The target is the nucleoid-associated protein EYO12_01235 of Candidatus Saccharibacteria.

Target sequence: MSKFDQAKMVMQMRKVQKQLAKTVVEVEAGEGAVKIQMTGEQKVKNVEIDPEKVDIENIGELEDWLKDAFRDAIKNSQAEAAEKMKPFLGGGGLGNLGL

Starting minibinder sequence: DKKKLKKKARKIEKKLKKLQKEEIEEAIEEVTDPKELQKEIDEIYDLFNFIHRMISIFLYNGDNEDEAEAFLKYFLKFL

Structure prediction before any mutation:
Amino acid sequence: MSKFDQAKMVMQMRKVQKQLAKTVVEVEAGEGAVKIQMTGEQKVKNVEIDPEKVDIENIGELEDWLKDAFRDAIKNSQAEAAEKMKPFLGGGGLGNLGL
Amino acid sequence: DKKKLKKKARKIEKKLKKLQKEEIEEAIEEVTDPKELQKEIDEIYDLFNFIHRMISIFLYNGDNEDEAEAFLKYFLKFL
């Protein structure tokens, strides 16, 4: 009984992991000056900087945009993780404890 | 209450370490090809590291304690 339940949990977690690996969030900052693509596992896939939107005399601004973009990418990646877990929390659900 | 959630998380992590060990021991007993055994062990580590990251996300970086509670109850149900 306990071993069957543990195997089911392992299989469900592998399914979530695979789904998150295929999930890509994209964020931007500086009106498109910085774009970041990140997976639901928080792996960075791509960072794009548009040189026509960067003021080389103000690199601090670009640094701030990068910080904002990475923060947003991580936050969105975490939201995707929560969403992908919902079907497996269905018995106990998002705040639903009826099962 | 964050204290109760942390206590539940430590209980879950203890049980997950035991389960990880059991999965590795089972792979050693069942897989005879050394290359396939190594692949399976790597996948077990990768999966359990992923689960640990999920717990951290919901417990320490999440904004919704109700979601954290539901997530931990899911693991307690099976462990």
């Amino acid at each position: 009984m306990s071993k069957f339940d543990q195997a089911k949990m392992v299989m469900q977690m592998r399914k979530v992991q695979k789904q998150l690996a295929k999930t890509v969030v994209e964020v931007e900052a500086g009106e498109g000056a910085v774009k970041i693509q990140m997976t639901g596992e928080q792996k960075v896939k791509n960072v794009e900087i548009d040189p026509e939107k960067v003021d080389i005399e103000n690199i601090g601004e670009l640094e701030d945009w990068l910080k904002d973009a990475f923060r947003d990418a991580i936050k969105n990646s975490q939201a995707e993780a929560a969403e992908k877990m919902k079907p497996f929390l269905g018995g106990g659900g998002l705040g639903n404890l009826g099962l | 209450d964050k204290k109760k959630l942390k206590k539940k998380a430590r209980k879950i992590e203890k049980k997950l370490k035991k389960l990880q060990k059991e999965e590795i021991e089972e792979a050693i007993e069942e897989v005879t090809d050394p290359k396939e055994l190594q692949k399976e062990i790597d996948e077990i580590y990768d999966l359990f590291n992923f689960i640990h990251r999920m717990i951290s996300i919901f417990l320490y970086n999440g904004d919704n304690e109700d979601e954290a509670e539901a997530f931990l109850k899911y693991f307690l149900k099976f462990l």

All structures and binding changes described here are computational predictions, not observations.

The first candidate puts isoleucine in place of the binder's Leu47, lysine in place of Phe50 and tyrosine in place of Phe75. Leu47 lies against target Val10, Met13 and Arg14, Phe50 against target Val16, Gln17 and Leu20, and Phe75 against target Met9 and Met13. The binder bearing these replacements is predicted to underperform the parent sequence by far. No reliable complex emerges, perhaps because charge and a hydroxyl enter largely nonpolar contacts.

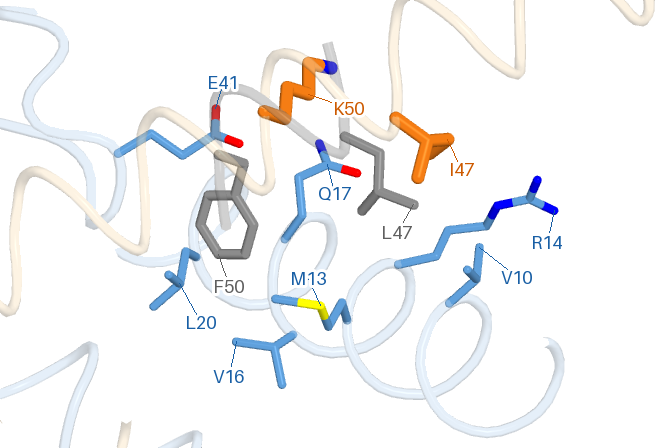
Lysine in place of Phe50 and isoleucine in place of Leu47 near target Met13, Arg14 and Val16, with old side chains gray, new ones orange and target residues blue. Each close-up shows one of several predicted models, with close polar atoms joined by dashes; the text counts only contacts that most of the models share.

Next, glutamine in place of Glu43, which grazes target Arg14, accompanies tyrosine in place of Phe58, which rests on target Ala82 and Met85. The pair is predicted to be neutral with respect to affinity. Tyr58 keeps only the Ala82 contact, and the parent sequence stands.

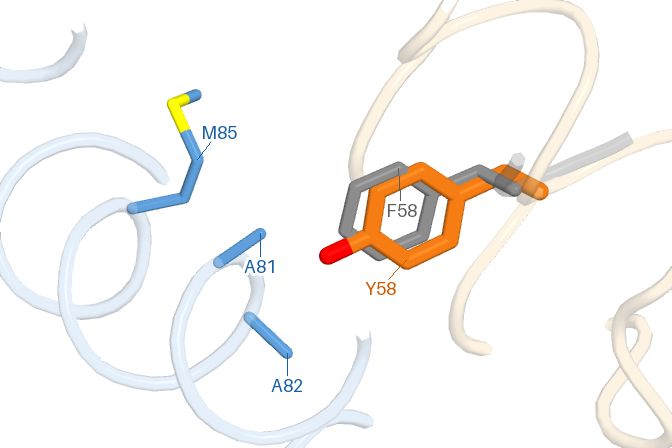
Tyrosine in place of Phe58, with target Ala81, Ala82 and Met85.

Another candidate has methionine in place of both Phe50 and Phe75, and glutamine in place of Phe71, which covers target Met85. Applied to this binder, these replacements yield a much looser predicted complex, with no dependable binding mode. Together, the lost rings probably supply packing that flexible or polar chains cannot.

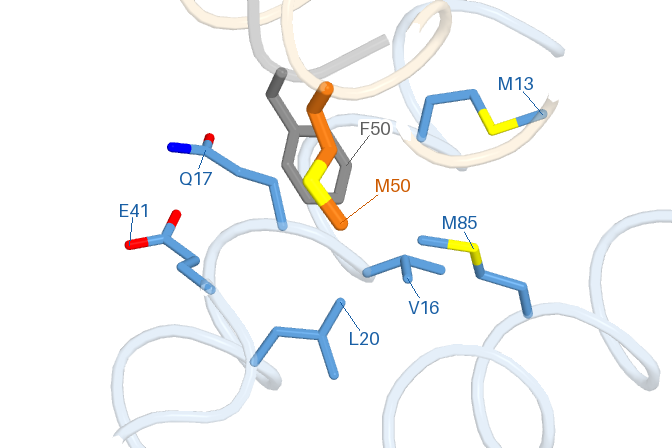
Methionine in place of Phe50, near target Val16, Gln17 and Leu20.

Phenylalanine in place of Ile51, which contacts target Met13, is combined with methionine in place of Phe75 and glutamine in place of Leu79, a loop residue brushing target Gln6 and Met9. This candidate's affinity is estimated to be lower than the parent's. Phe51 reaches target Met13, Val16 and Leu94, but Met75 and Gln79 hold no lasting contact. The binder shifts, possibly to accommodate the ring, and its Tyr74 loses a hydrogen bond to target Gln12.

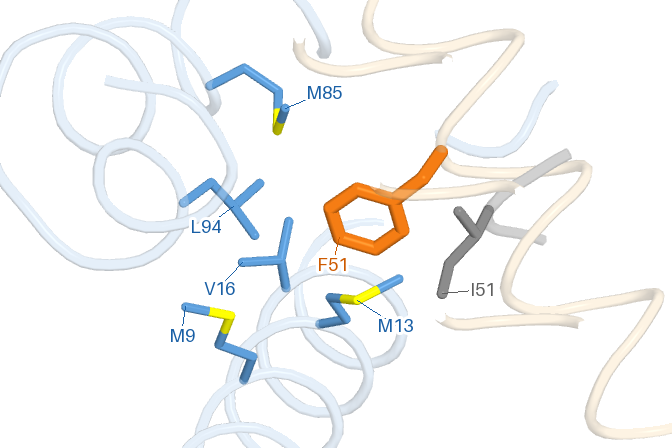
Phenylalanine in place of Ile51, with target Met13, Val16 and Leu94.

Phenylalanine in place of Leu16, on the first helix and just reaching target Met9, comes with asparagine in place of Glu67, which has no stable target partner. The resulting binder is predicted to underperform the parent sequence. Phe16 settles on Met9, but the binder's Tyr74 leaves target Met85 and Leu89, suggesting that a peripheral gain costs central packing.

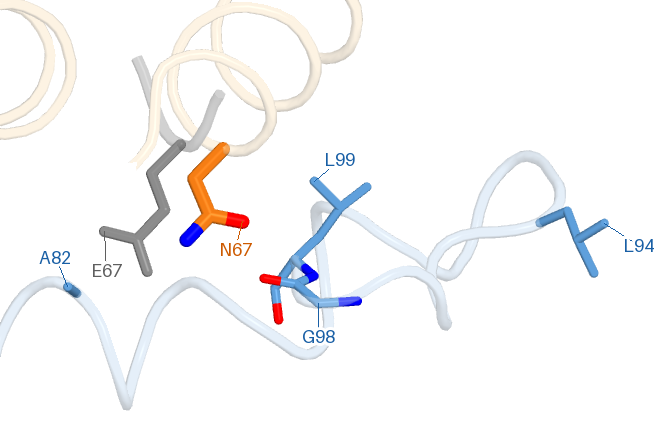
Asparagine in place of Glu67, with target Ala82, Leu94 and Leu99.

The following candidate has leucine in place of Phe78, which spans target Asp5, Lys8 and Met9, and isoleucine in place of Leu79. These replacements reduce predicted affinity. Leu78 retains only Met9, and the binder's Tyr74 loses target Met13 and Leu89, so the third helix may sit less snugly.

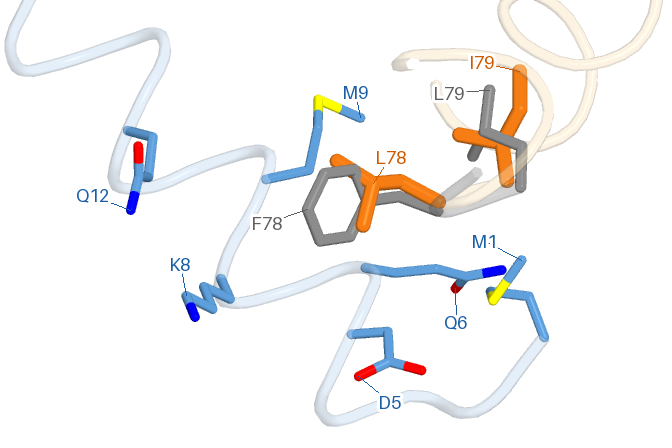
Leucine in place of Phe78 and isoleucine in place of Leu79, near target Asp5, Lys8 and Met9.

Alanine in place of Phe78 is paired with methionine in place of Arg53, a second-helix residue that skims target Glu41. Together they yield a tighter predicted binder, which becomes the parent sequence. Met53 packs against the target's loop at Glu41 and Gln42, and the binder's Phe50 also reaches Glu41. Ala78, like leucine before it, touches only Met9. The ring therefore seems dispensable, and the gain may come from the loop contacts, although neither replacement is tested alone.

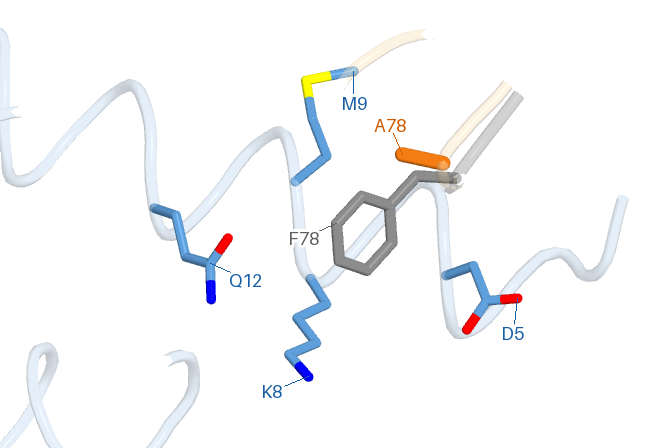
Alanine in place of Phe78, with target Asp5, Lys8 and Met9.

Serine in place of Asp1, which is not engaged with the target, joins methionine in place of Ile51 and leucine in place of Phe71. Ile51 meets only target Met13, while Phe71 now covers target Met85 and Leu89. Affinity is estimated to be higher than the parent's, and all three are carried forward. Met51 spreads over target Met9, Val10 and Met13, plausibly because an unbranched chain can follow that surface. Leu71 keeps both partners, and the binder's Ala70 gains Leu89.

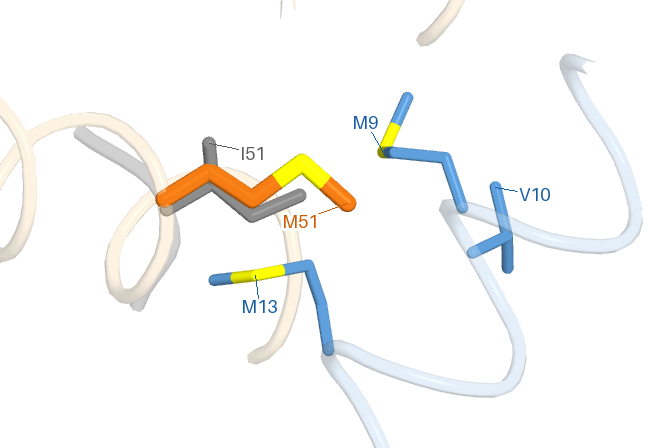
Methionine in place of Ile51, with target Met9, Val10 and Met13.

Phenylalanine in place of Leu71 then restores the ring over target Met85 and Leu89, alongside asparagine in place of Glu22, which makes no persistent contact. This binder is predicted to underperform the parent sequence. Phe71 has the same partners, but binder Ala70 loses Leu89. Since Asn22 also stays clear of the target, the smaller leucine probably allows closer approach.

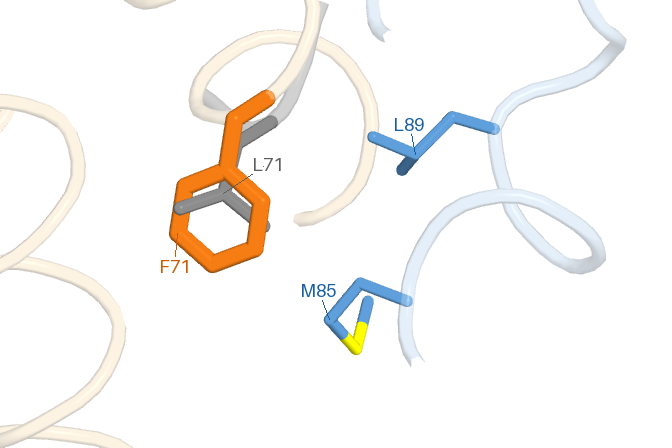
Phenylalanine in place of Leu71, with target Met85 and Leu89.

A further candidate carries isoleucine in place of Leu16, aspartate in place of Leu47 and glutamine in place of Glu67. Leu47 rests on target Met13 and Arg14, and Glu67 now forms a salt bridge with target Lys86. The replacements sharply reduce predicted affinity. Asp47 pairs with Arg14, but the Lys86 bridge disappears, the binder moves, and its Met51 leaves target Met9 and Met13. New charge pairing apparently cannot repay the lost nonpolar packing.

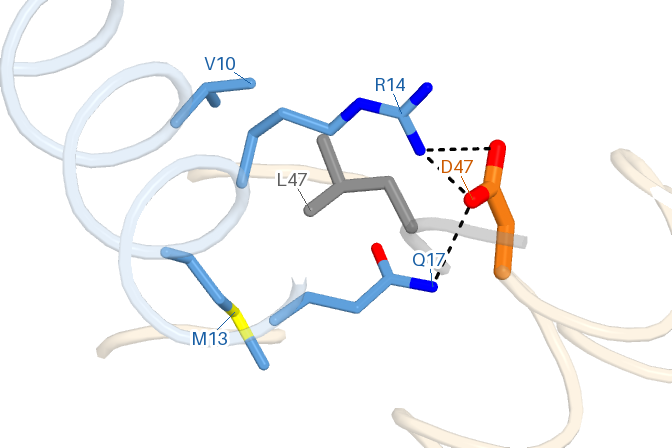
Aspartate in place of Leu47, with target Met13 and Arg14.

Arginine in place of Lys8, which is off the interface, is tried with alanine in place of Leu47 and phenylalanine in place of Tyr74. Tyr74 contacts target Met9, Met13, Met85 and Leu89 and hydrogen-bonds to target Gln12. The set yields a looser predicted binder. Phe74 keeps these partners, though without the hydrogen bond, while Ala47 is too short to reach Met13. Either loss could be responsible.

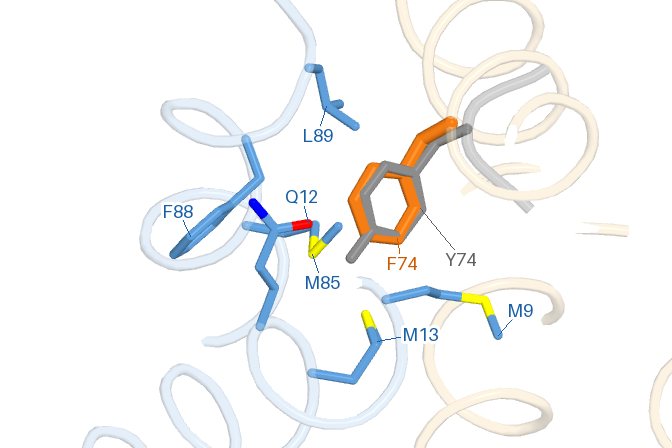
Phenylalanine in place of Tyr74, among target Met9, Gln12, Met13 and Met85.

Phenylalanine in place of Tyr74 returns, now with serine in place of Asp46, which has a backbone hydrogen bond to target Gln17, and valine in place of Gly62, a loop residue without steady target contact. Affinity is estimated to be higher, and this candidate becomes the parent sequence. Ser46 keeps the backbone bond and adds a side-chain bond to Gln17, while Val62 grazes target Ala82. The credit cannot be divided, but the tyrosine hydroxyl appears expendable, making Ala47 the likelier cause of the preceding loss.

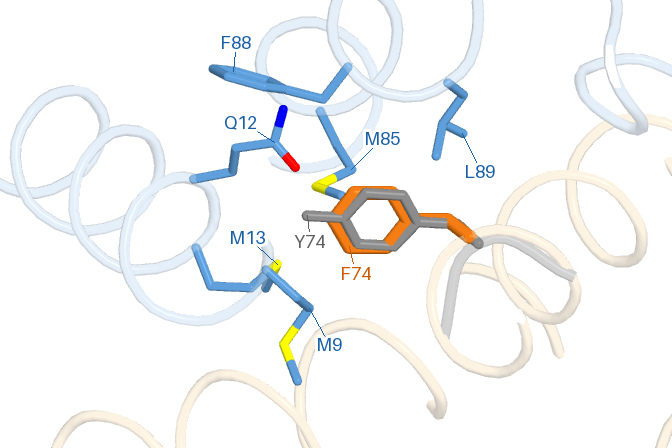
Phenylalanine in place of Tyr74, with target Gln12, Met85 and Leu89.

Tryptophan in place of Leu16 and phenylalanine in place of Leu79, both at the rim near target Met9, accompany serine in place of Phe75, which covers target Met9 and Met13. The binder bearing them is predicted to fall far short of the parent sequence. Trp16 packs against Met9, but Ser75 scarcely reaches it and loses Met13. Bulk at the edge seems no substitute for a central ring.

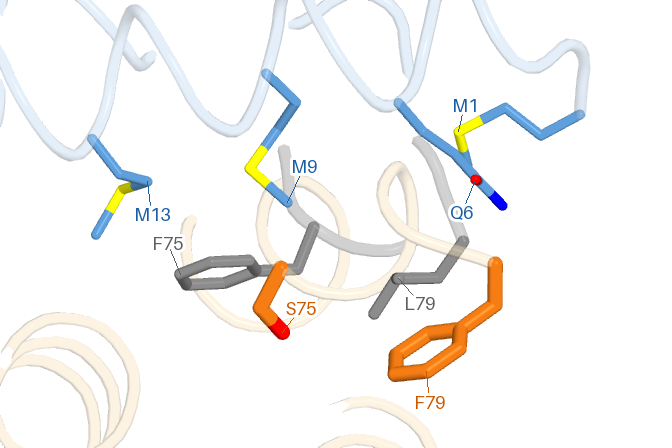
Serine in place of Phe75 and phenylalanine in place of Leu79, near target Gln6, Met9 and Met13.

Proline in place of Leu47 is combined with alanine in place of Asn61, which hydrogen-bonds to target Gln78, and serine in place of Lys77, which brushes target Asp5. These replacements greatly reduce predicted affinity, leaving no credible docked structure. Proline lacks the backbone amide hydrogen that a helix needs and probably distorts the second helix, while alanine cannot replace the asparagine's hydrogen bond.

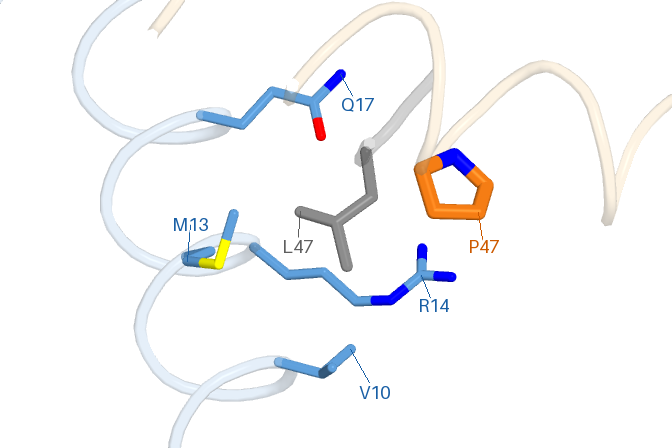
Proline in place of Leu47, near target Met13, Arg14 and Gln17.

Valine in place of Phe58, which now spans target Ala82, Met85 and Leu89, comes with asparagine in place of Glu67, the partner of target Lys86. They yield a far looser predicted binder. Neither new residue holds the target. Tyrosine is tolerated at position 58, so that site probably needs a ring's reach, though the lost salt bridge may also contribute.

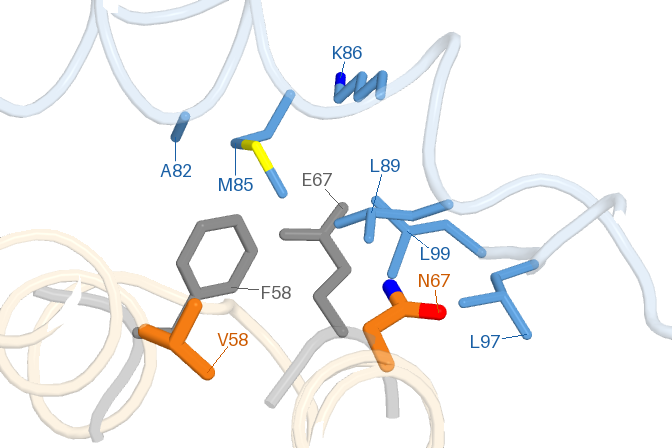
Valine in place of Phe58 and asparagine in place of Glu67, with target Ala82, Met85, Lys86 and Leu89.

Isoleucine in place of Leu47, tyrosine in place of Leu71 and arginine in place of Lys77 alter contacts with target Met13 and Arg14, Met85 and Leu89, and Asp5, respectively. Affinity is estimated to be lower than the parent's. Ile47 adds target Val10 and Gln17, and Tyr71 hydrogen-bonds to the backbone of target Ala82. However, binder Met51 loses Val10, and binder Phe58 loses Ala82 and Leu89, suggesting that the new side chains displace their neighbors.

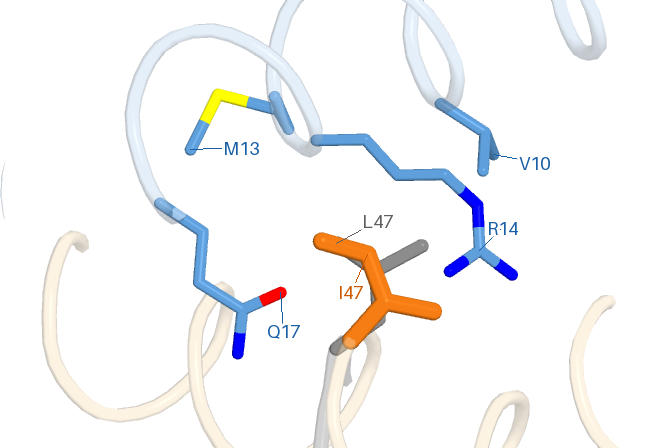
Isoleucine in place of Leu47, with target Val10, Met13, Arg14 and Gln17.

The best design overall retains Ser1, Ser46, Met51, Met53, Val62, Leu71, Phe74 and Ala78. It is predicted to bind far better than the starting design, through a confidently modelled interface.

Final sequence: SKKKLKKKARKIEKKLKKLQKEEIEEAIEEVTDPKELQKEIDEIYSLFNFMHMMISIFLYNVDNEDEAEALLKFFLKAL

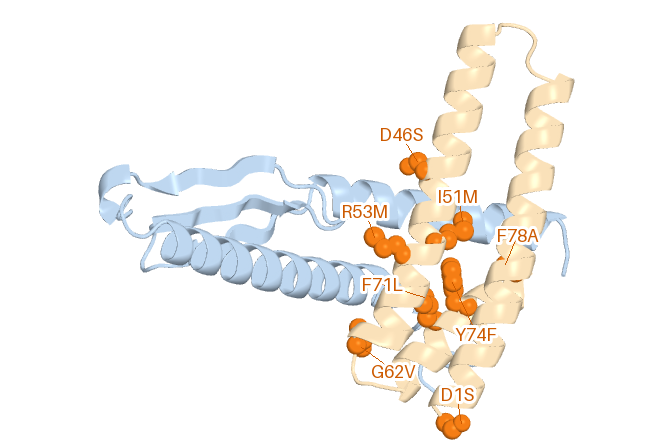
The whole final complex, with the target pale blue, the binder pale orange and side chains that differ from the start as orange spheres.

The predictions favor a binder whose second and third helices cover the target's Met9, Met13, Met85 and Leu89 with nonpolar side chains. On the binder, they favor aromatic rings at 50, 58, 74 and 75, leucine at 47 and 71, and flexible methionine at 51, while alanine suffices at 78. Polar residues suit the margins: binder Ser46 with target Gln17, Asn61 with target Gln78, and Glu67 with target Lys86. Although most of the evidence comes from combined replacements, the predictions argue against shrinking the central side chains or making them polar, against proline within the second helix, and against rings at 51 or 71 that may crowd their neighbors.